Student: The target is the secretion system C-terminal sorting domain-containing protein of Neptunitalea chrysea: MNISQLHTPINYSSDCALGVDVVEGNQTIAVYPNPTSNFITIDTPMDIDYIELYDLTGRKLNTFYTGFEKLPLDCAKGTYLLKMYASVLETKKVVVR

The starting nanobody, numbered sequentially, is: EVQLVESGGGVVQPGGSLRLSCAASGSFSSTNVMAWYRQAPGKQRELVALIFGTDVTDSADSVKGRFTISRVNAKDTVYLQMNSLRPEDTALYYCYMLDFGYPGTPTYWGQGTLVTVSS

A model of the two together, with the target as the first chain:
Amino acid sequence: MNISQLHTPINYSSDCALGVDVVEGNQTIAVYPNPTSNFITIDTPMDIDYIELYDLTGRKLNTFYTGFEKLPLDCAKGTYLLKMYASVLETKKVVVR
Amino acid sequence: EVQLVESGGGVVQPGGSLRLSCAASGSFSSTNVMAWYRQAPGKQRELVALIFGTDVTDSADSVKGRFTISRVNAKDTVYLQMNSLRPEDTALYYCYMLDFGYPGTPTYWGQGTLVTVSS
């Protein structure tokens, strides 16, 4: 499992254009590019049932059931959380810039 | 179960400063958002500021530049530094946690601490 680790400040805007972020997490799931402008890849040996995307206030923005190699993120610039439901629950910070 | 305990409220003159503290205890994940909400008499509860980790923050436009949220992970404590206080900042301030590390994304509220800004 590969983890892309970049440390960037938070920036909220009306454009989901780009970003790079540092994710220091469990070695079983990697999410990249992070930050991103348009899509992310979920790289893991785990069988993922589904993924939920949240903003930091707890609003669920989307649920993904397939296509984890290239998940489209169509949202404003900002920091988001992915909840990945597999054999255990995994949560990753995703920054869209 | 998580308990959130606020402290630091009080009476202060306009232009003054206060520092609110929220101590979290119990069982919660490292992937949580902590926040301050406030409710003034006759108004709806509104988000003041939030923090994820120690450095991902956001705040309401009405307090931007005056209030700063911060977090000390070793103490499980979140602070709200309130500067240049105005009478319209008078409210009951609540600590809040949203725990993304659990199914259902449980939420918790403190009991609130009163801030009164008056001459």
């Amino acid at each position: 499992m590969n983890i892309s680790q970049l440390h960037t400040p938070i920036n909220y805007s009306s454009d989901c254009a780009l970003g790079v972020d540092v994710v220091e997490g469990n070695q079983t799931i990697a999410v990249y590019p992070n930050p991103t402008s348009n899509f992310i890849t979920i790289d893991t040996p785990m069988d993922i049932d589904y993924i939920e995307l949240y903003d930091l206030t707890g609003r669920k923005l989307n649920t993904f059931y397939t296509g984890f190699e290239k998940l489209p993120l169509d949202c404003a610039k900002g920091t988001y959380l992915l909840k990945m439901y597999a054999s255990v629950l995994e949560t990753k910070k995703v920054v869209v810039r | 179960e998580v308990q959130l305990v606020e402290s630091g409220g009080g009476v202060v003159q306009p232009g003054g400063s206060l520092r609110l503290s929220c101590a979290a205890s119990g069982s919660f994940s490292s992937t949580n958002v902590m926040a301050w909400y406030r409710q003034a008499p006759g108004k709806q509860r509104e988000l003041v500021a939030l923090i994820f980790g120690t450095d991902v923050t956001d705040s309401a436009d009405s307090v931007k530049g005056r209030f700063t949220i911060s977090r000390v992970n070793a103490k499980d404590t979140v602070y709200l530094q309130m500067n240049s206080l105005r009478p319209e900042d008078t409210a009951l301030y609540y600590c809040y946690m949203l725990d993304f590390g659990y199914p259902g994304t449980p939420t918790y509220w403190g009991q609130g601490t009163l801030v009164t800004v008056s001459s």

Tutor: All structures and binding effects here are predicted from computer models of the interface, not measured.

Student: The first trial mutates threonine 31 to isoleucine in the binder's CDR1, which rests against target Thr91. What happens?

Tutor: It scores about level with the starting design, which remains the current lead. The binder shifts, but isoleucine keeps the same partner, so extra hydrophobicity seems to add little.

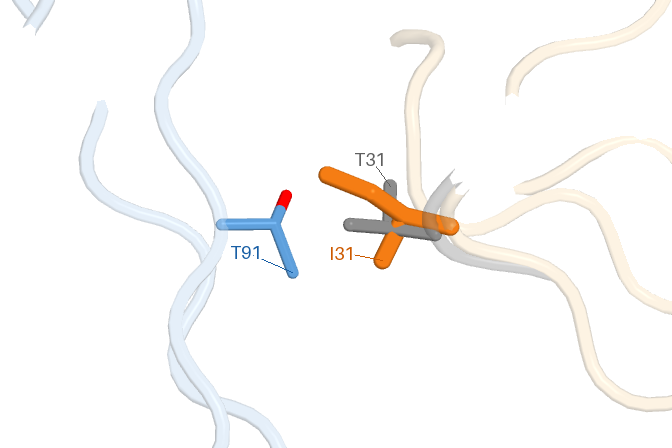
Threonine 31 to isoleucine beside target Thr91, with the old side chain gray, the new one orange and target residues blue. Dashes in these pictures mark polar contacts in a single prediction; only those that persist from model to model count as bonds in the text.

Student: What about phenylalanine 100 to aspartate in CDR3? The ring lies against target Tyr54, Gly58 and Leu81, while the backbone hydrogen-bonds to Thr91.

Tutor: That scores far below the current lead, with no reliable binding arrangement predicted. A small, charged side chain probably cannot replace a ring on this largely nonpolar patch.

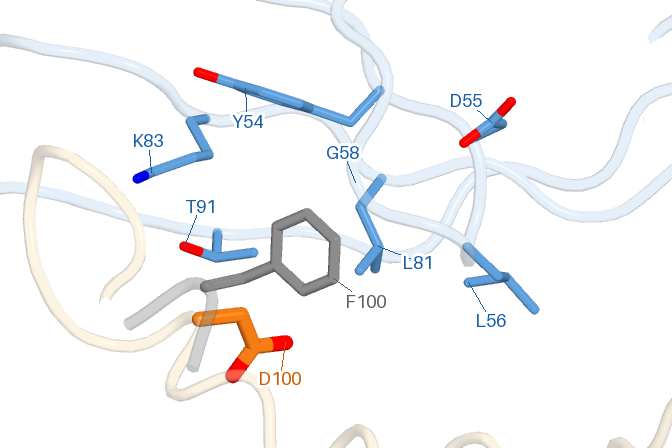
Phenylalanine 100 to aspartate, overlaid on the earlier pose near target Tyr54, Gly58 and Leu81.

Student: And proline 103 to isoleucine, where CDR3 meets target Leu89?

Tutor: There is no real change. The binder repositions, and isoleucine only grazes target Asp15, Lys83, Tyr85 and Leu89, apparently finding no snug fit.

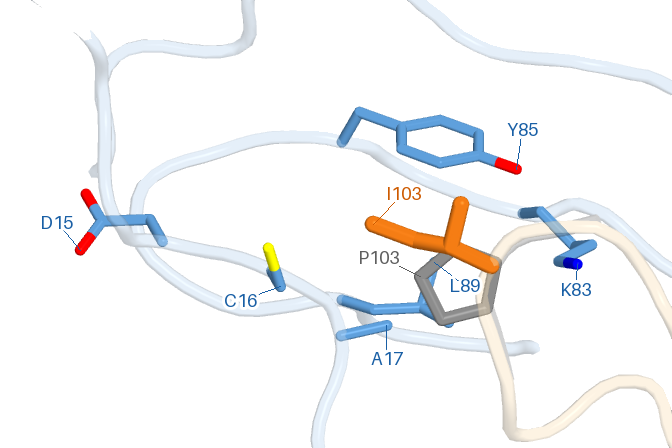
Proline 103 to isoleucine near target Asp15, Lys83, Tyr85 and Leu89.

Student: CDR3's Thr105 hydrogen-bonds to target Lys83. How does threonine 105 to tryptophan fare?

Tutor: It scores below the current lead. Tryptophan lies against target Tyr54, Leu81 and Lys83, but the hydrogen bond goes. The binder also moves, losing contacts with target Thr79, Leu81 and Thr91 elsewhere, so the bulk may dislodge it.

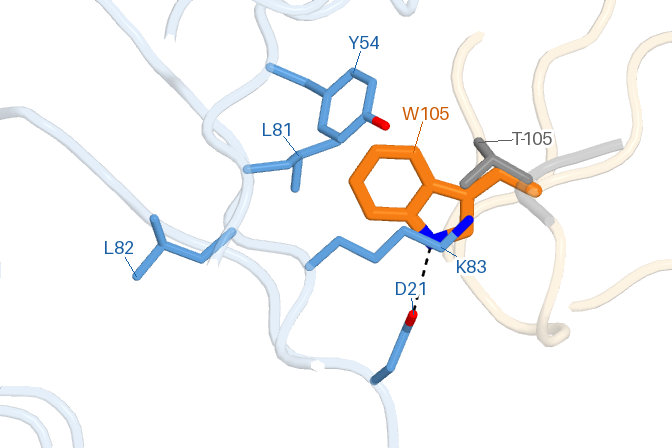
Threonine 105 to tryptophan near target Tyr54, Leu81 and Lys83.

Student: Next is glycine 101 to alanine, where CDR3 brushes target Leu89 and Thr91.

Tutor: The two score about the same. Despite a shifted pose, alanine brushes the same residues, suggesting room for a methyl group but no reward.

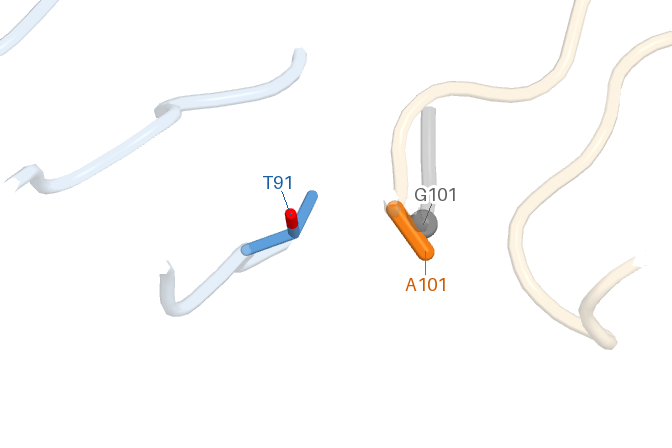
Glycine 101 to alanine beside target Thr91.

Student: Now a combination: threonine 31 to leucine, valine 33 to threonine, aspartate 55 to alanine and tyrosine 102 to valine. Thr31 touches target Thr91, Val33 touches target Leu56, Asp55 has no steady partner, and Tyr102's backbone bonds to target Lys83.

Tutor: Together they score below the current lead. The binder shifts, yet those contacts survive, and Thr33 adds a hydrogen bond to target Leu56's backbone. The contacts don't explain the drop, and no single mutation can be blamed.

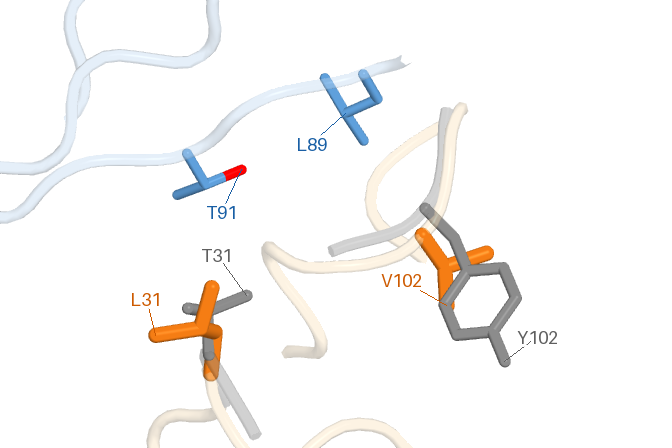
Tyrosine 102 to valine and threonine 31 to leucine near target Leu89 and Thr91.

Student: What does proline 103 to arginine do to the spot beside target Leu89?

Tutor: It scores above the starting design and becomes the current lead. Arginine settles against target Tyr85. Its long, flat-tipped side chain may suit an aromatic ring better than proline or isoleucine does.

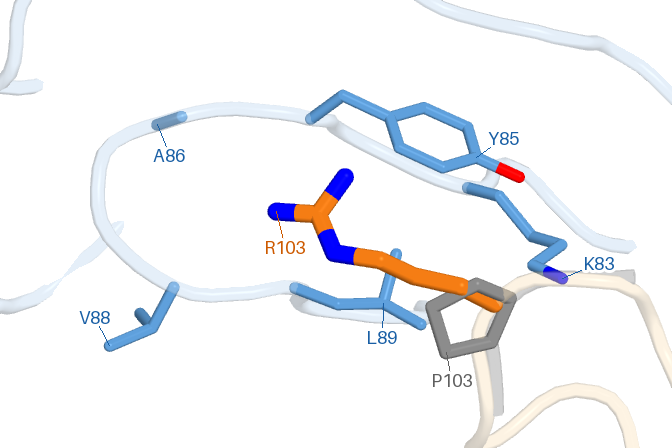
Proline 103 to arginine near target Tyr85, Ala86 and Leu89.

Student: Keeping Arg103, take valine 33 to phenylalanine, leucine 50 to phenylalanine, leucine 98 to arginine and phenylalanine 100 to isoleucine. The first two touch target Leu56, Leu98 touches target Gly58, and Phe100 covers target Tyr54, Gly58, Leu81 and Lys83.

Tutor: This falls far below the current lead, without a dependable pose. Crowding around target Leu56, the added charge or the missing ring could each contribute.

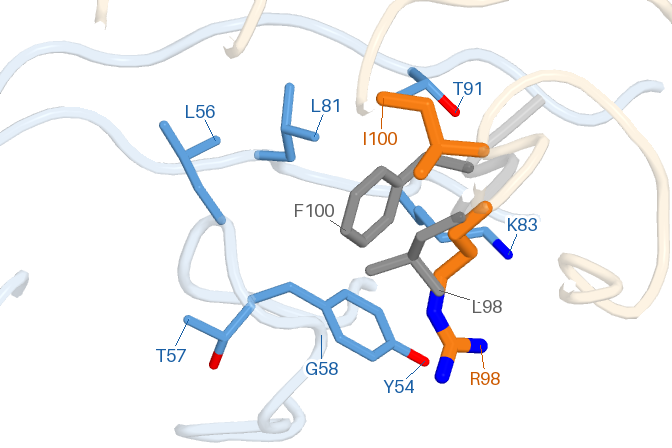
Phenylalanine 100 to isoleucine and leucine 98 to arginine, overlaid on the earlier pose near target Tyr54, Gly58 and Leu81.

Student: And valine 33 to glycine, valine 56 to serine, leucine 98 to serine and phenylalanine 100 to aspartate? Binder Val56, in CDR2, touches target Thr79; the others have the partners just described.

Tutor: That also scores far below, and the model cannot place it reliably. Much nonpolar surface disappears, although aspartate at 100 was damaging alone and might suffice.

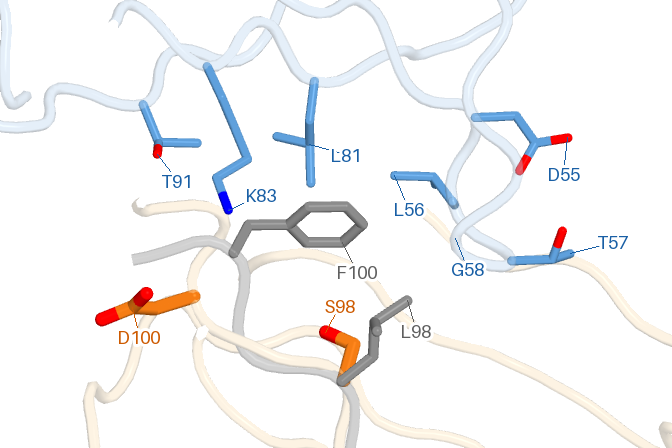
Phenylalanine 100 to aspartate and leucine 98 to serine, overlaid on the earlier pose near target Leu56, Gly58 and Leu81.

Student: Binder Asp58, in CDR2, has no steady target contact. What comes of aspartate 58 to glutamine?

Tutor: It scores above the current lead and replaces it. Glutamine lightly touches target Leu56 and Thr57, while binder Leu50 gains contact with Thr57. Removing a charge may let this edge sit closer to the target's loop.

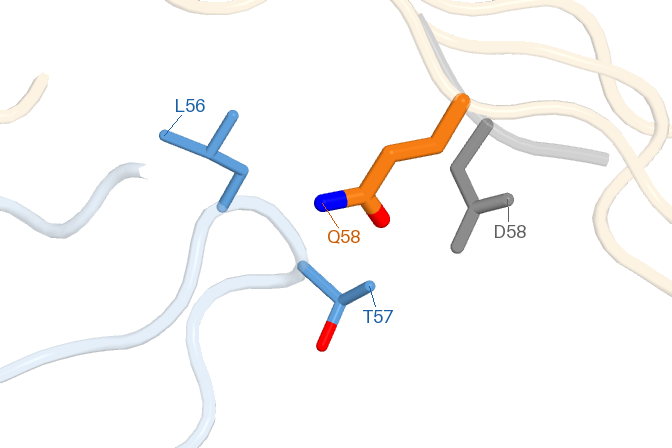
Aspartate 58 to glutamine near target Leu56 and Thr57.

Student: Onto that go threonine 31 to serine, valine 56 to aspartate, leucine 98 to histidine and proline 106 to asparagine. Thr31 meets target Thr91, Val56 meets target Thr79, Leu98 skims target Leu56 through Gly58, and CDR3's Pro106 has no steady partner.

Tutor: The set scores above the current lead, so all four carry forward. Asp56 hydrogen-bonds to target Thr79 and forms a salt bridge with Lys93. Ser31 keeps its partner, His98 skims target Gly58, and Asn106 stays free.

Binder Arg103 now bonds to target Ala86's backbone, and Gly104's backbone to target Lys83, while Val33's packing and Thr105's bond are lost. The salt bridge is a plausible cause, but this trial cannot isolate it.

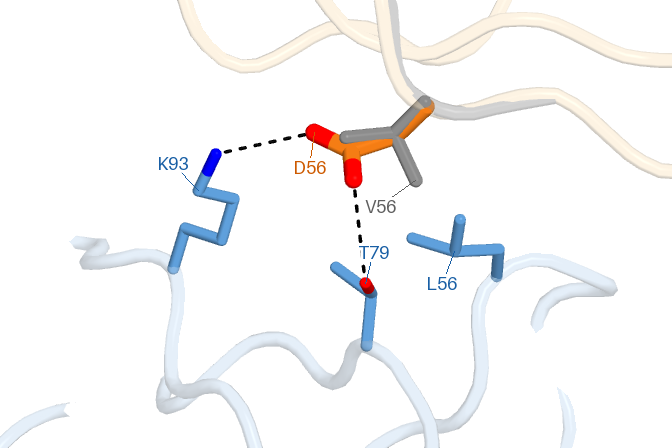
Valine 56 to aspartate near target Thr79 and Lys93.

Student: What about serine 31 to histidine, against target Thr91?

Tutor: It roughly ties with the current lead. Histidine adds a hydrogen bond to Thr91's backbone, and binder Val33 and Phe100 gain packing. The new bond may merely replace one to water.

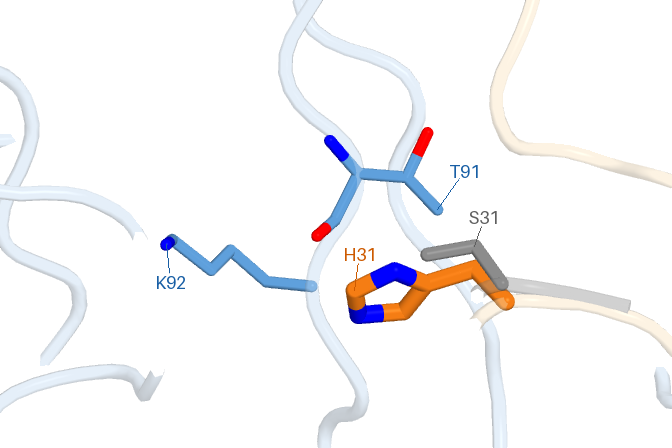
Serine 31 to histidine near target Thr91 and Lys92.

Student: And glycine 101 to arginine, in light contact with target Leu89 and Thr91?

Tutor: It scores far below the current lead. Arginine only grazes Leu89. Although binder Phe100 gains packing on Thr91, it leaves target Gly58; Ser31 loses its contact and Asp56 its hydrogen bond. Since alanine was tolerated earlier, size or charge is the likely problem.

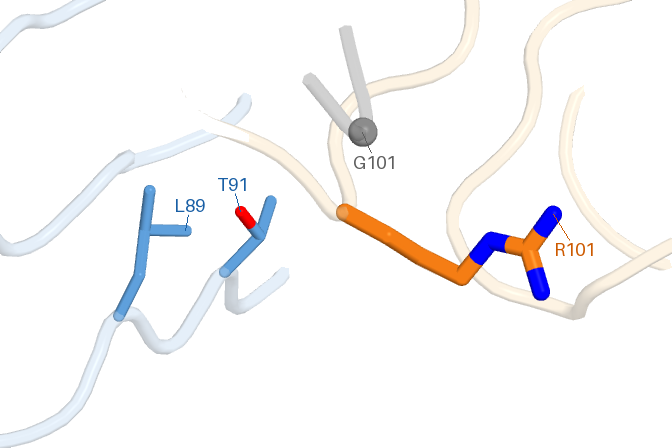
Glycine 101 to arginine near target Leu89 and Thr91.

Student: How does serine 31 to tyrosine do, again beside target Thr91?

Tutor: It scores about even, so serine stays. Tyrosine bonds to Thr91's backbone and reaches target Lys92, again with extra packing by binder Val33 and Phe100. This position seems permissive.

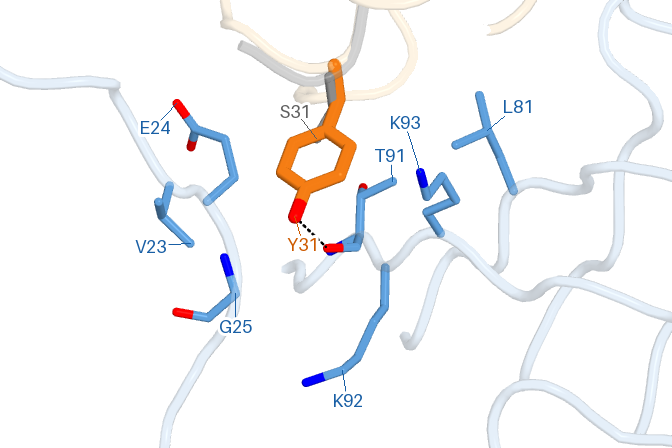
Serine 31 to tyrosine near target Thr91 and Lys92.

Student: CDR1's Val33 now only brushes target Leu56 and Leu81. What of valine 33 to threonine alone?

Tutor: That lands below the current lead. Threonine packs against target Leu56 and bonds to its backbone, and binder Tyr96 and Phe100 gain contacts. However, Ser31 loses target Thr91, Leu50 loses Thr57, and Asp56 loses its bond to Thr79. The new bond may pull the binder out of alignment.

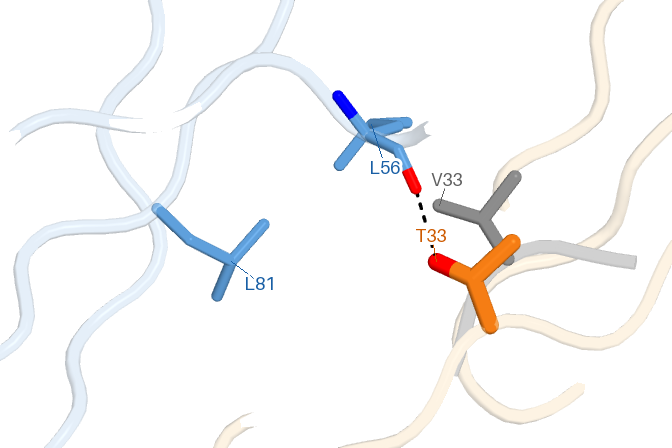
Valine 33 to threonine near target Leu56 and Leu81.

Student: And aspartate 56 to valine, reversing the mutation that engages target Thr79 and Lys93?

Tutor: The reversal scores far below the current lead. Valine still touches Thr79, but the hydrogen bond and salt bridge vanish, and binder Phe52 loses target Leu56. This isolates Asp56 as important, probably through those polar interactions.

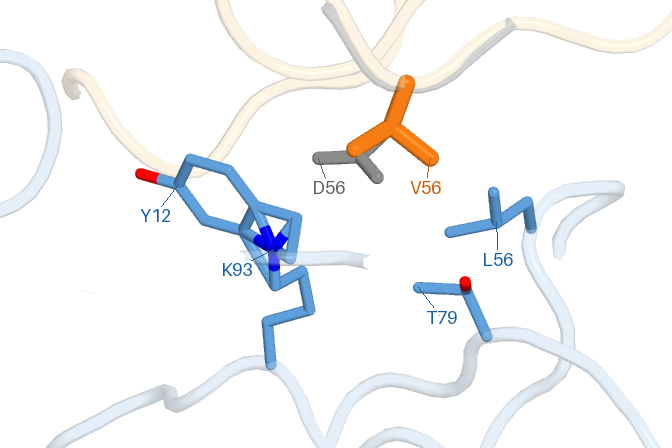
Aspartate 56 to valine near target Leu56, Thr79 and Lys93.

Student: Which design is best overall?

Tutor: The one carrying Ser31, Asp56, Gln58, His98, Arg103 and Asn106. It scores far above the start, with a confidently predicted interface: EVQLVESGGGVVQPGGSLRLSCAASGSFSSSNVMAWYRQAPGKQRELVALIFGTDDTQSADSVKGRFTISRVNAKDTVYLQMNSLRPEDTALYYCYMHDFGYRGTNTYWGQGTLVTVSS

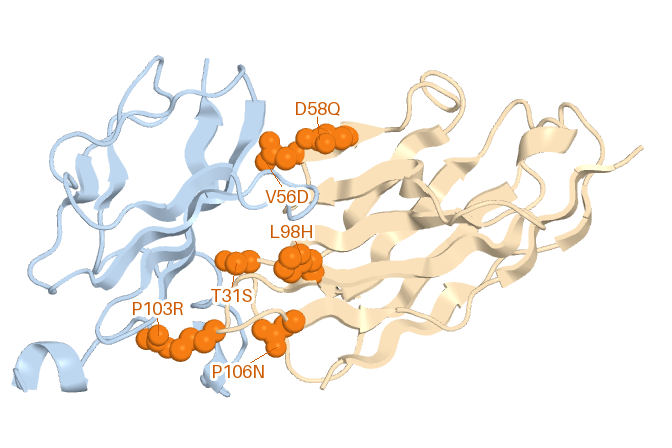
The final complex, with the target pale blue, the binder pale orange and side chains differing from the start as orange spheres.

Student: So what does this target want from a binder?

Tutor: The predictions favor a nonpolar center with well-placed polar partners around it. Binder Phe100 covers target Tyr54, Gly58 and Leu81, while Leu50 and Phe52 cover target Leu56. The backbone at binder positions 100, 102 and 104 bonds to target Thr91 and Lys83.

Around that, they favor aspartate at binder position 56 for target Thr79 and Lys93, arginine at 103 against target Tyr85, and neutral glutamine at 58. Position 31 accepts varied side chains, while 101 is best kept small.

They disfavor aspartate at 100, arginine at 101, tryptophan at 105 and threonine at 33, and give little reason to add contacts that cost existing ones.